The surface this nanobody covers, on a DUF1797 domain-containing protein from Lactobacillaceae, spans strands, a loop and a helix, with acidic side chains scattered around a hydrophobic patch.

Target: MTKSKLMGILNRLIAMLEDESGVEQNRRFEKDGNVACQVTLSQDKETWQLEEYQNNETFSFDDVDLVAIEVYDLLFDN

Starting binder: EVQLVESGGGLVQPGGSLRLSCAASGFKRGPRHMSWVRQAPGKGLEWIGRIHIPVLLDYNPSLESLVTISRDNSKNTLYLQMNSLRAEDTATYYCARDRIISRKHIIDPMDYWGQGTTVTVSS

Predicted complex (target, then binder):
């Protein structure tokens, strides 16, 4: 069975929310062997930052679902 | 180089309709996170609505019945359809790129702006 690509992204992002170490969490996502983006969750767990490496752009999100959708687009929609 | 160019403004009679365009160029992934904003003479900025590709289309509740935002993917162009125009809709209308992607109906920081297109609803 092919696993959901979006579920895989969400699982990694939810792990950041569930981390109780008190340190800023980040995860890198790769496309074709290169880092495509990095997601950082603030210490208070209210703000997500998405750094798009090829575009040299950073966007902020206040909803994990919106982050997951944007990461999916970066990795799979072209 | 990034450019946003609004067009379609002009003089219109009360009750009329206009469609404004925002042509976007220079964005590597196209214009994915965009808002329409207006500024009436002597007033502050009023957020009209936004589109975040692929899923989010939100409007200012006070304007929702009067406006429709759409996008033509093949032309990298946003549109603002306005109906039943009134004198208070006289303003300069801008398209701008959002830096914060949110379901909240607030004005977000925007890093690229067009020069605006002026709509005058007749005297």
């Amino acid at each position: 069975m092919t696993k959901s690509k979006l579920m895989g992204i969400l699982n990694r992002l939810i792990a950041m929310l569930e981390d109780e170490s008190g340190v800023e969490q980040n995860r890198r996502f790769e496309k074709d062997g290169n880092v495509a983006c990095q997601v950082t969750l603030s210490q208070d767990k209210e703000t997500w930052q998405l750094e798009e490496y090829q575009n040299n752009e950073t966007f902020s999100f206040d909803d994990v679902d919106l982050v997951a959708i944007e990461v999916y687009d970066l990795l799979f929609d072209n | 180089e990034v450019q946003l160019v609004e067009s379609g403004g002009g003089l219109v009679q009360p009750g009329g309709s206009l469609r404004l365009s925002c042509a976007a160029s220079g964005f590597k992934r196209g214009p994915r996170h965009m808002s329409w904003v207006r500024q009436a003479p002597g007033k502050g900025l009023e957020w009209i609505g936004r589109i975040h590709i692929p899923v989010l289309l939100d409007y200012n509740p006070s304007l929702e019945s009067l406006v429709t935002i759409s996008r033509d993917n093949s032309k990298n162009t946003l549109y603002l359809q306005m109906n039943s125009l009134r004198a208070e809709d006289t303003a300069t209308y801008y398209c701008a790129r959002d830096r914060i992607i949110s379901r909240k109906h607030i004005i977000d920081p925007m890093d690229y702006w067009g020069q605006g297109t002026t709509v005058t609803v007749s005297s």

Every structure and binding verdict here comes from computation, not experiment. Numbering is sequential along each chain and follows no antibody scheme. Each step mutates the parent, meaning the best design so far, and residues are the binder's unless marked as the target's.

## Step 1: V55D+R99K

Val55 rests on target Ile69. Arg99 forms a salt bridge with target Glu57 and hydrogen-bonds to the target backbone at Thr58 and Ser60. Is binding gained or reduced with these mutations?

Prediction: Neither; it is about the same, and the parent stays. Asp55 finds no steady partner, while Lys99 keeps the backbone bonds without the salt bridge. Ile53 newly meets target Glu70 and Asp73, perhaps offsetting the losses.

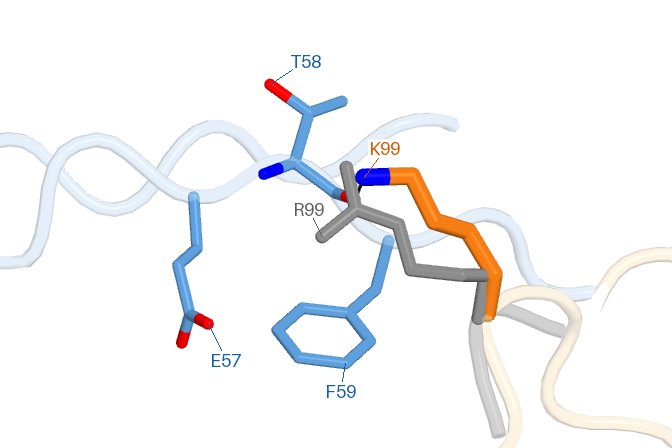
R99K beside target Glu57, Thr58 and Phe59, with the old side chain gray, the new one orange and target residues blue. Throughout, dashed lines are the polar contacts of just the one model drawn; a bond that most other predictions lack is treated as absent in the text.

## Step 2: H33G+P54D+R99L

His33 touches target Phe59 and Glu70, Pro54 meets target Ile69, and Arg99 pairs with target Glu57. Is this change affinity-enhancing, affinity-reducing or affinity-neutral?

Prediction: Affinity-reducing. No reliable bound arrangement emerges. Removing a ring and a positive charge while adding an acid plausibly suits this acidic surface poorly.

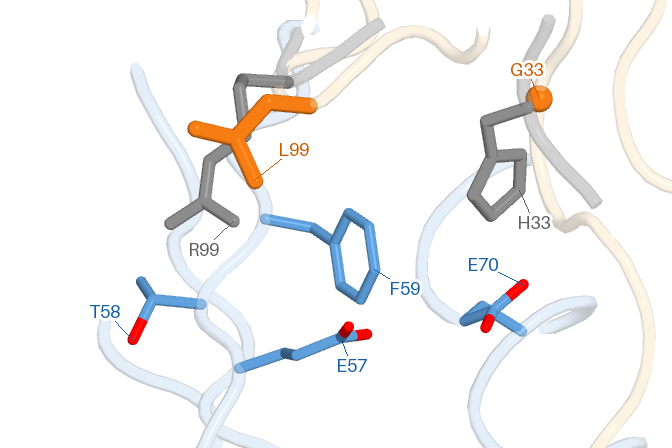
R99L+H33G beside target Glu57, Thr58, Phe59 and Glu70.

## Step 3: R29S+S102Y+R103S

Arg29 forms salt bridges with target Glu52 and Glu70, Ser102 hydrogen-bonds to target Asp62, and Arg103 pairs with target Asp63. How do these mutations alter the interaction?

Prediction: It is greatly diminished. The binder cannot be placed with confidence, so lost charge pairing and crowding by tyrosine are only possible explanations.

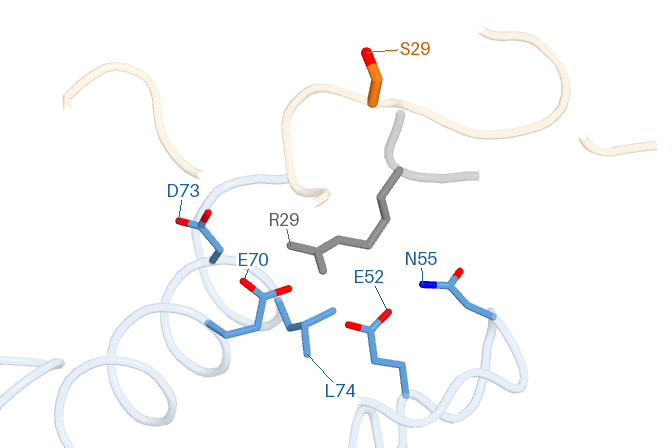
R29S, with the variant laid onto the parent's pose, near target Glu52, Glu70 and Leu74.

## Step 4: R29N+R99Y

Besides its salt bridges, Arg29 lies against target Asn55 and Leu74, while Arg99 holds target Glu57 and the nearby backbone. If the binder carried these mutations, would binding get stronger?

Prediction: No, it would weaken. The new contacts are uncertain, but both mutations remove positive charges that probably complement the target's acids.

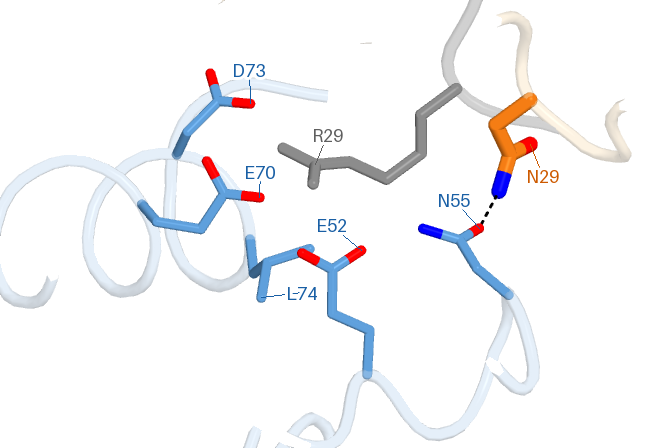
R29N near target Glu52, Asn55, Glu70 and Leu74.

## Step 5: L56F+I100Y

Leu56 has no steady contact, and Ile100 only grazes target Ser60. Suppose you are deciding whether to order this variant: does it bind better or worse than the parent?

Prediction: Better, and it becomes the parent. Tyr100 lies along target Ser60, Phe61 and Asp62, hydrogen-bonding to the last, while Phe56 has no stable contact here. A broad ring with a polar tip may suit this stretch, though neither mutation is tested alone.

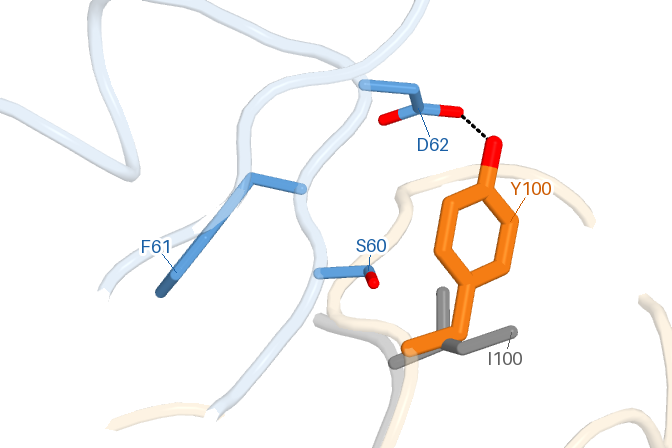
I100Y beside target Ser60, Phe61 and Asp62.

## Step 6: H33K+Y100S

His33 sits against target Phe59 and hydrogen-bonds to target Glu70; Tyr100 covers target Ser60 through Asp62. A colleague thinks this variant binds more poorly. Is that true?

Prediction: Yes, far more poorly. No dependable pose is found. Both rings are gone, and an added positive charge apparently cannot replace their packing.

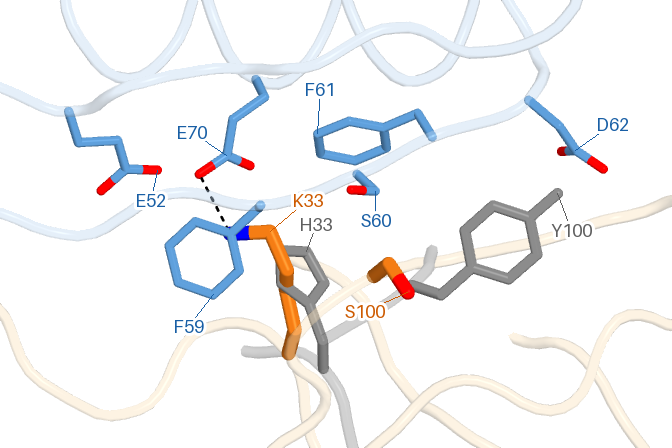
H33K+Y100S near target Phe59, Ser60, Asp62 and Glu70.

## Step 7: I101F+S102N

Ile101 nestles against target Phe59, Phe61 and Leu66 and pairs backbones with target Ser60. Ser102 bonds to target Asp62. Is binding gained or reduced?

Prediction: Sharply reduced. The bound geometry is unresolved, but both replacements are larger and may not fit where the backbones approach closely.

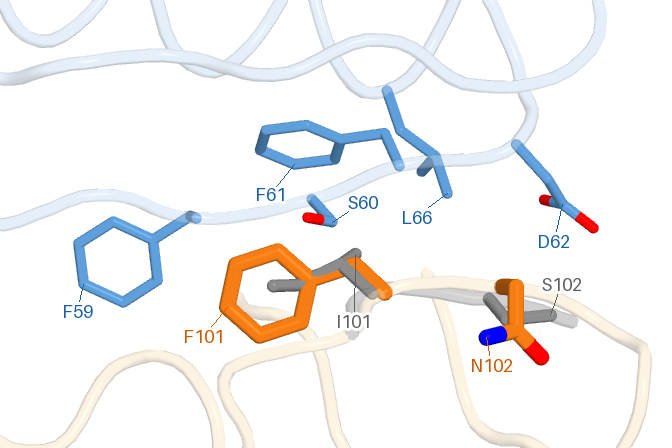
I101F+S102N near target Phe59, Phe61, Asp62 and Leu66.

## Step 8: H33L+R99K+D111A

His33 contacts target Phe59 and Glu70. In this parent, Arg99 touches target Thr58, Phe59 and Ser60, and Asp111 has no steady partner. Would you class the change as enhancing, reducing or neutral for affinity?

Prediction: Affinity-enhancing, and all three mutations carry forward. Leu33 fits against target Phe59, Phe61 and Glu70, and Lys99 forms a salt bridge with target Glu57. Leucine may suit the aromatic patch, and Ala111 removes an acid that lies near target Glu57 in the starting design. The credit cannot be divided, and R99K also appears in the neutral step 1.

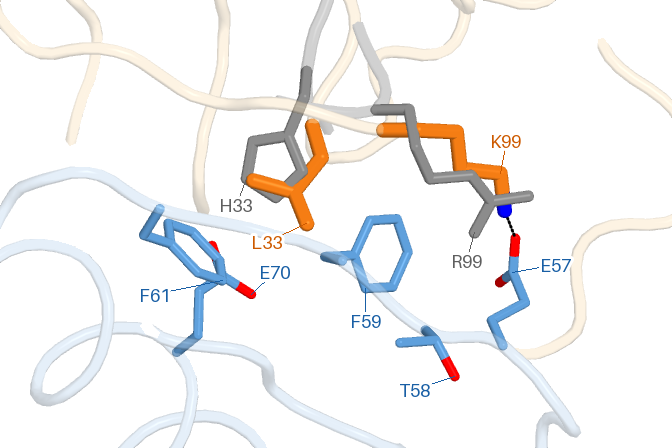
R99K+H33L beside target Glu57, Phe59, Phe61 and Glu70.

## Step 9: K28P+L33G+R97Y

Lys28 bonds to the backbone of target Gln54, Leu33 covers the aromatic patch, and Arg97 pairs with target Glu57 while leaning on target Phe59. What happens to the interaction?

Prediction: It is greatly diminished. Pro28 only brushes the target, Gly33 loses contact, and Tyr97 trades the salt bridge for a hydrogen bond. Lost packing and lost charge probably both contribute.

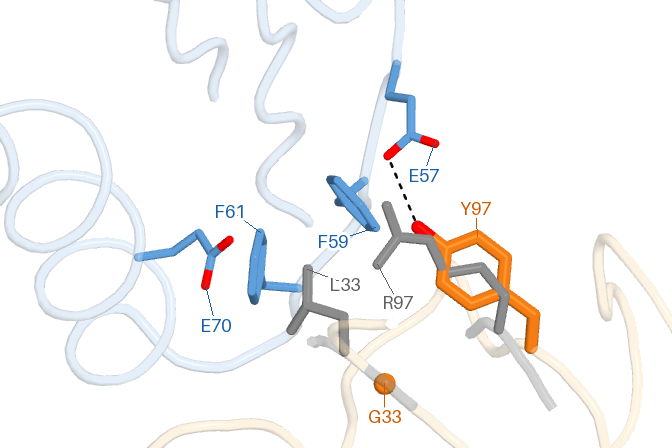
R97Y+L33G beside target Glu57, Phe59, Phe61 and Glu70.

## Step 10: R29L+R32Y+F56M

Arg29 now pairs with target Asp73, and Arg32 with target Glu52 and Glu70. Phe56 has settled on target Leu66 and Ile69. Would these mutations make binding stronger?

Prediction: No, it would weaken greatly. Leu29 loses contact, Tyr32 turns to target Glu57 and Phe59, and Met56 keeps only target Leu66. The vanished CDR1 salt bridges are a likely cause.

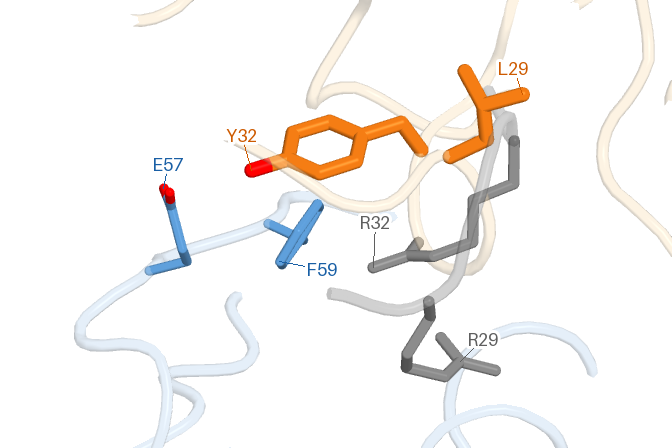
R32Y+R29L, with the parent laid onto the new pose, near target Glu57 and Phe59.

## Step 11: R29L+L33I+Y100F

Arg29 contacts target Asp73 and Leu74, Leu33 lies on the aromatic patch, and Tyr100 now rests on target Ser60. Before ordering this variant, would you expect better or worse binding?

Prediction: Much worse. Phe100 spans target Ser60 through Asp62, but Leu29 has no steady partner and Ile33 only skims target Phe61 and Glu70. Beyond the lost charge, isoleucine's branching near the backbone may fit less well than leucine's shape.

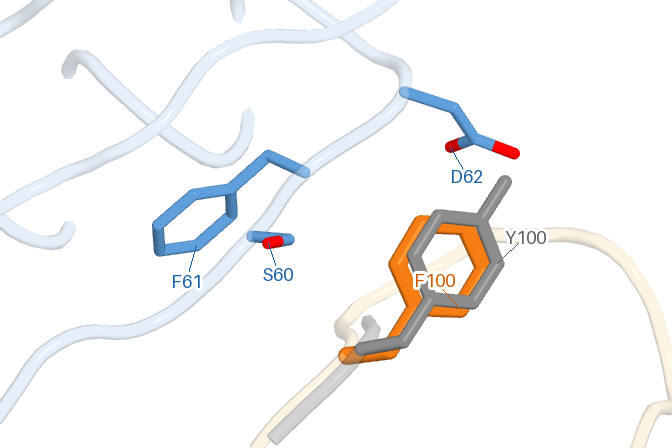
Y100F beside target Ser60, Phe61 and Asp62.

## Step 12: H52D+R97Q+R103K

His52 touches target Leu66, while Arg97 and Arg103 pair with target Glu57 and Asp63, respectively. Your colleague suspects poorer binding. Do you agree?

Prediction: Yes, it is far poorer. Lys103 keeps its salt bridge, but Gln97 and Lys99 both lack theirs to target Glu57. Asp52 also sits near target Glu70, where like charges probably repel.

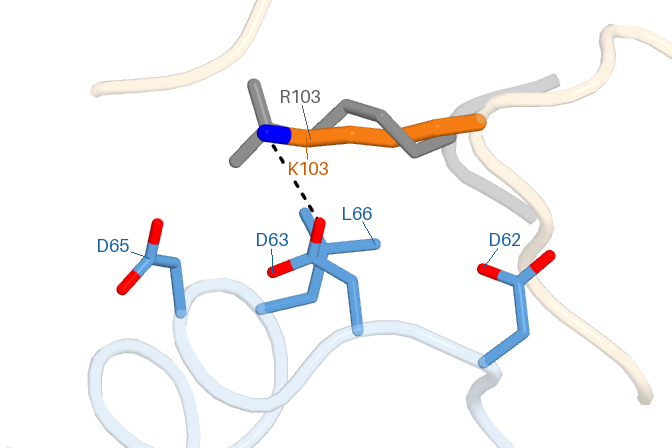
R103K beside target Asp62, Asp63, Asp65 and Leu66.

## Step 13: I53V+P54A+Y100K

Ile53 lies against target Ile69 and Asp73, Pro54 grazes target Asp73, and Tyr100 meets target Ser60. Is binding gained or reduced?

Prediction: Greatly reduced. Val53 and Lys100 keep the same partners, and Ala54 has none. Elsewhere, Leu33 and His52 lose packing and Lys99 loses its salt bridge. Contacts at the mutated sites do not explain so large a drop.

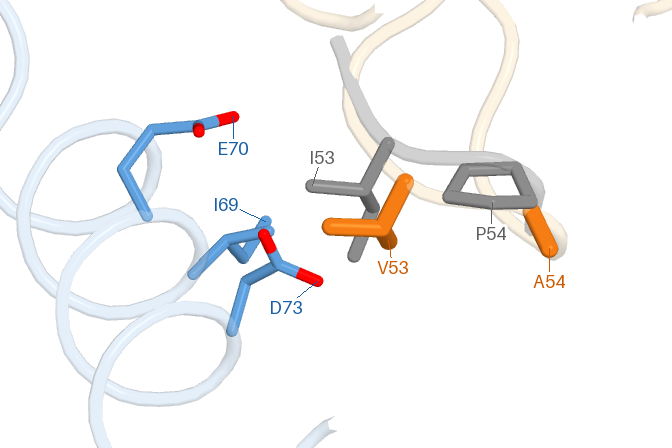
I53V+P54A beside target Ile69, Glu70 and Asp73.

## Step 14: R97K+S102R+K104R

Arg97 engages target Glu57 and Phe59. Ser102 hydrogen-bonds to target Asp62, which Lys104 scarcely reaches. Is this affinity-enhancing, affinity-reducing or affinity-neutral?

Prediction: Affinity-reducing. Lys97 retains both partners, Arg102 touches target Asp62 without the hydrogen bond, and Arg104 has no steady contact. Lys99 also lets go of target Glu57 and Phe59. Extra positive charge seems a poor substitute for a well-placed bond.

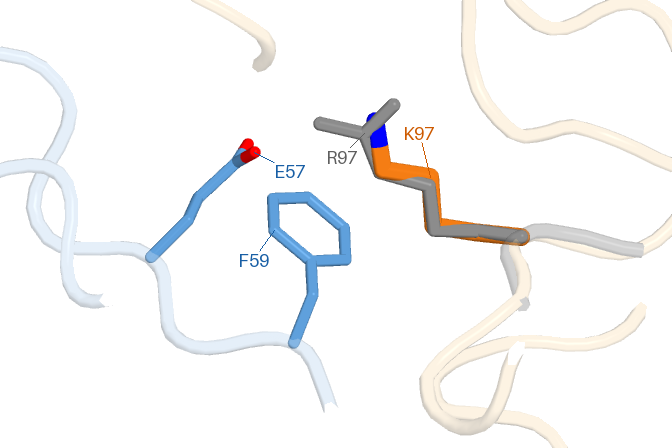
R97K beside target Glu57 and Phe59.

## Step 15: R29M+K99Y+I101Q

Arg29 and Lys99 pair with target Asp73 and Glu57, respectively, and Ile101 covers target Phe59 and Phe61. How does the interaction change?

Prediction: It is greatly diminished. No trustworthy pose emerges. Removing positive charges and offering a polar amide to the aromatic patch could both hurt.

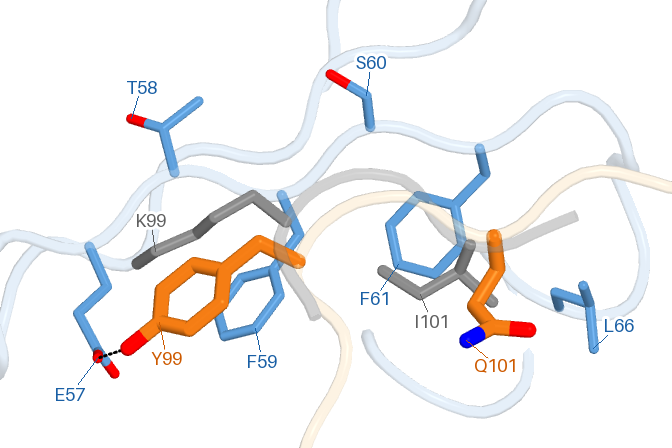
I101Q+K99Y near target Glu57, Phe59, Ser60 and Phe61.

## Step 16: R29I+K99N+K104N

Arg29 holds target Asp73 and Leu74, Lys99 contacts target Glu57, Phe59 and Ser60, and Lys104 brushes target Asp62. With these mutations, would binding get stronger?

Prediction: No, it would be far weaker. Ile29 and Asn104 make no lasting contact, and Leu33 leaves the aromatic patch. Asn99 keeps its packing and backbone bond but no salt bridge, again suggesting that paired charges matter.

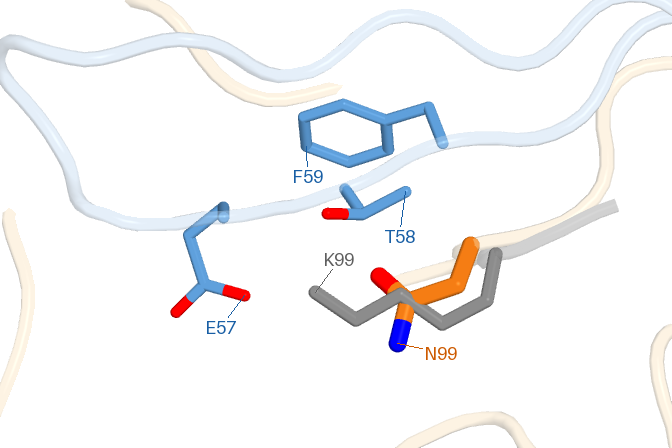
K99N beside target Glu57, Thr58 and Phe59.

## Step 17: H52L+I53N+R103S

His52 touches target Leu66, Ile53 meets target Ile69 and Asp73, and Arg103 pairs with target Asp63 while its backbone bonds to target Asp62. If you ordered this variant, should you expect better or worse binding?

Prediction: Better, and it becomes the parent. Leu52 makes only glancing contact, but Asn53 hydrogen-bonds to target Glu70 and Ser103 adds a hydrogen bond to target Asp62. These short polar groups may repay the lost salt bridge. R103S also occurs in step 3, hinting that its companions drive that loss.

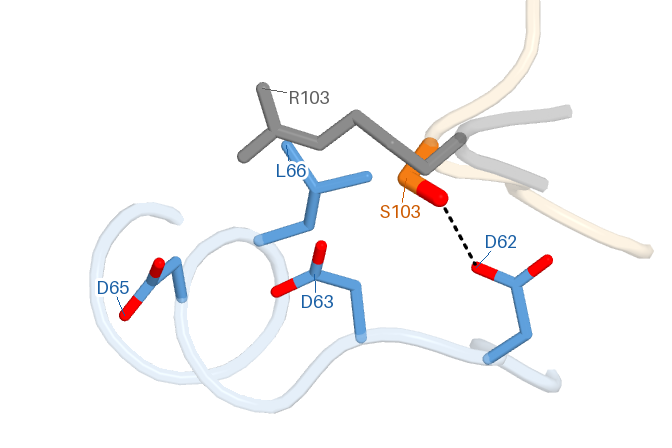
R103S beside target Asp62, Asp63, Asp65 and Leu66.

## The resulting design

The best design carries H33L+H52L+I53N+L56F+R99K+I100Y+R103S+D111A, from steps 5, 8 and 17. Its interface is confidently modelled, and it is predicted to bind far better than the start.

Final binder: EVQLVESGGGLVQPGGSLRLSCAASGFKRGPRLMSWVRQAPGKGLEWIGRILNPVFLDYNPSLESLVTISRDNSKNTLYLQMNSLRAEDTATYYCARDKYISSKHIIDPMAYWGQGTTVTVSS

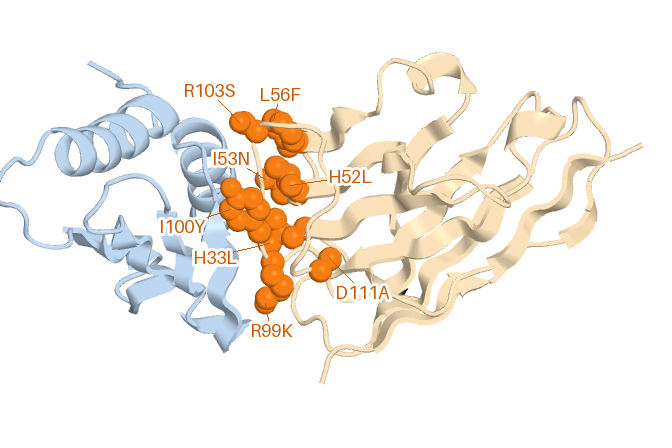
The final complex, with the target pale blue, the binder pale orange and side chains that differ from the start as orange spheres.

## What this target wants

The predictions favor a hydrophobic center ringed by well-placed charges and hydrogen bonds, although grouped mutations make each residue's role an inference. Leu33 and Ile101 cover target Phe59, with Ile101 also reaching target Phe61, and Phe56 lies on target Leu66 and Ile69. The backbones of Lys99 and Ile101 pair with the target's strand at Ser60, with aromatic Tyr100 alongside.

Around this center, arginine is favored at binder positions 29, 32 and 97, facing target Asp73, Glu52 with Glu70, and Glu57, respectively. Position 99 suits lysine or arginine. Small polar side chains suit position 53, facing target Glu70, and positions 102 and 103, facing target Asp62.

The predictions discourage neutral replacements for those arginines or for Lys99, an acid at 52, glycine at 33, larger residues at 101 or 102, and giving up Tyr100. Positive charge appears useful where it reaches an acid without displacing good packing or a hydrogen bond.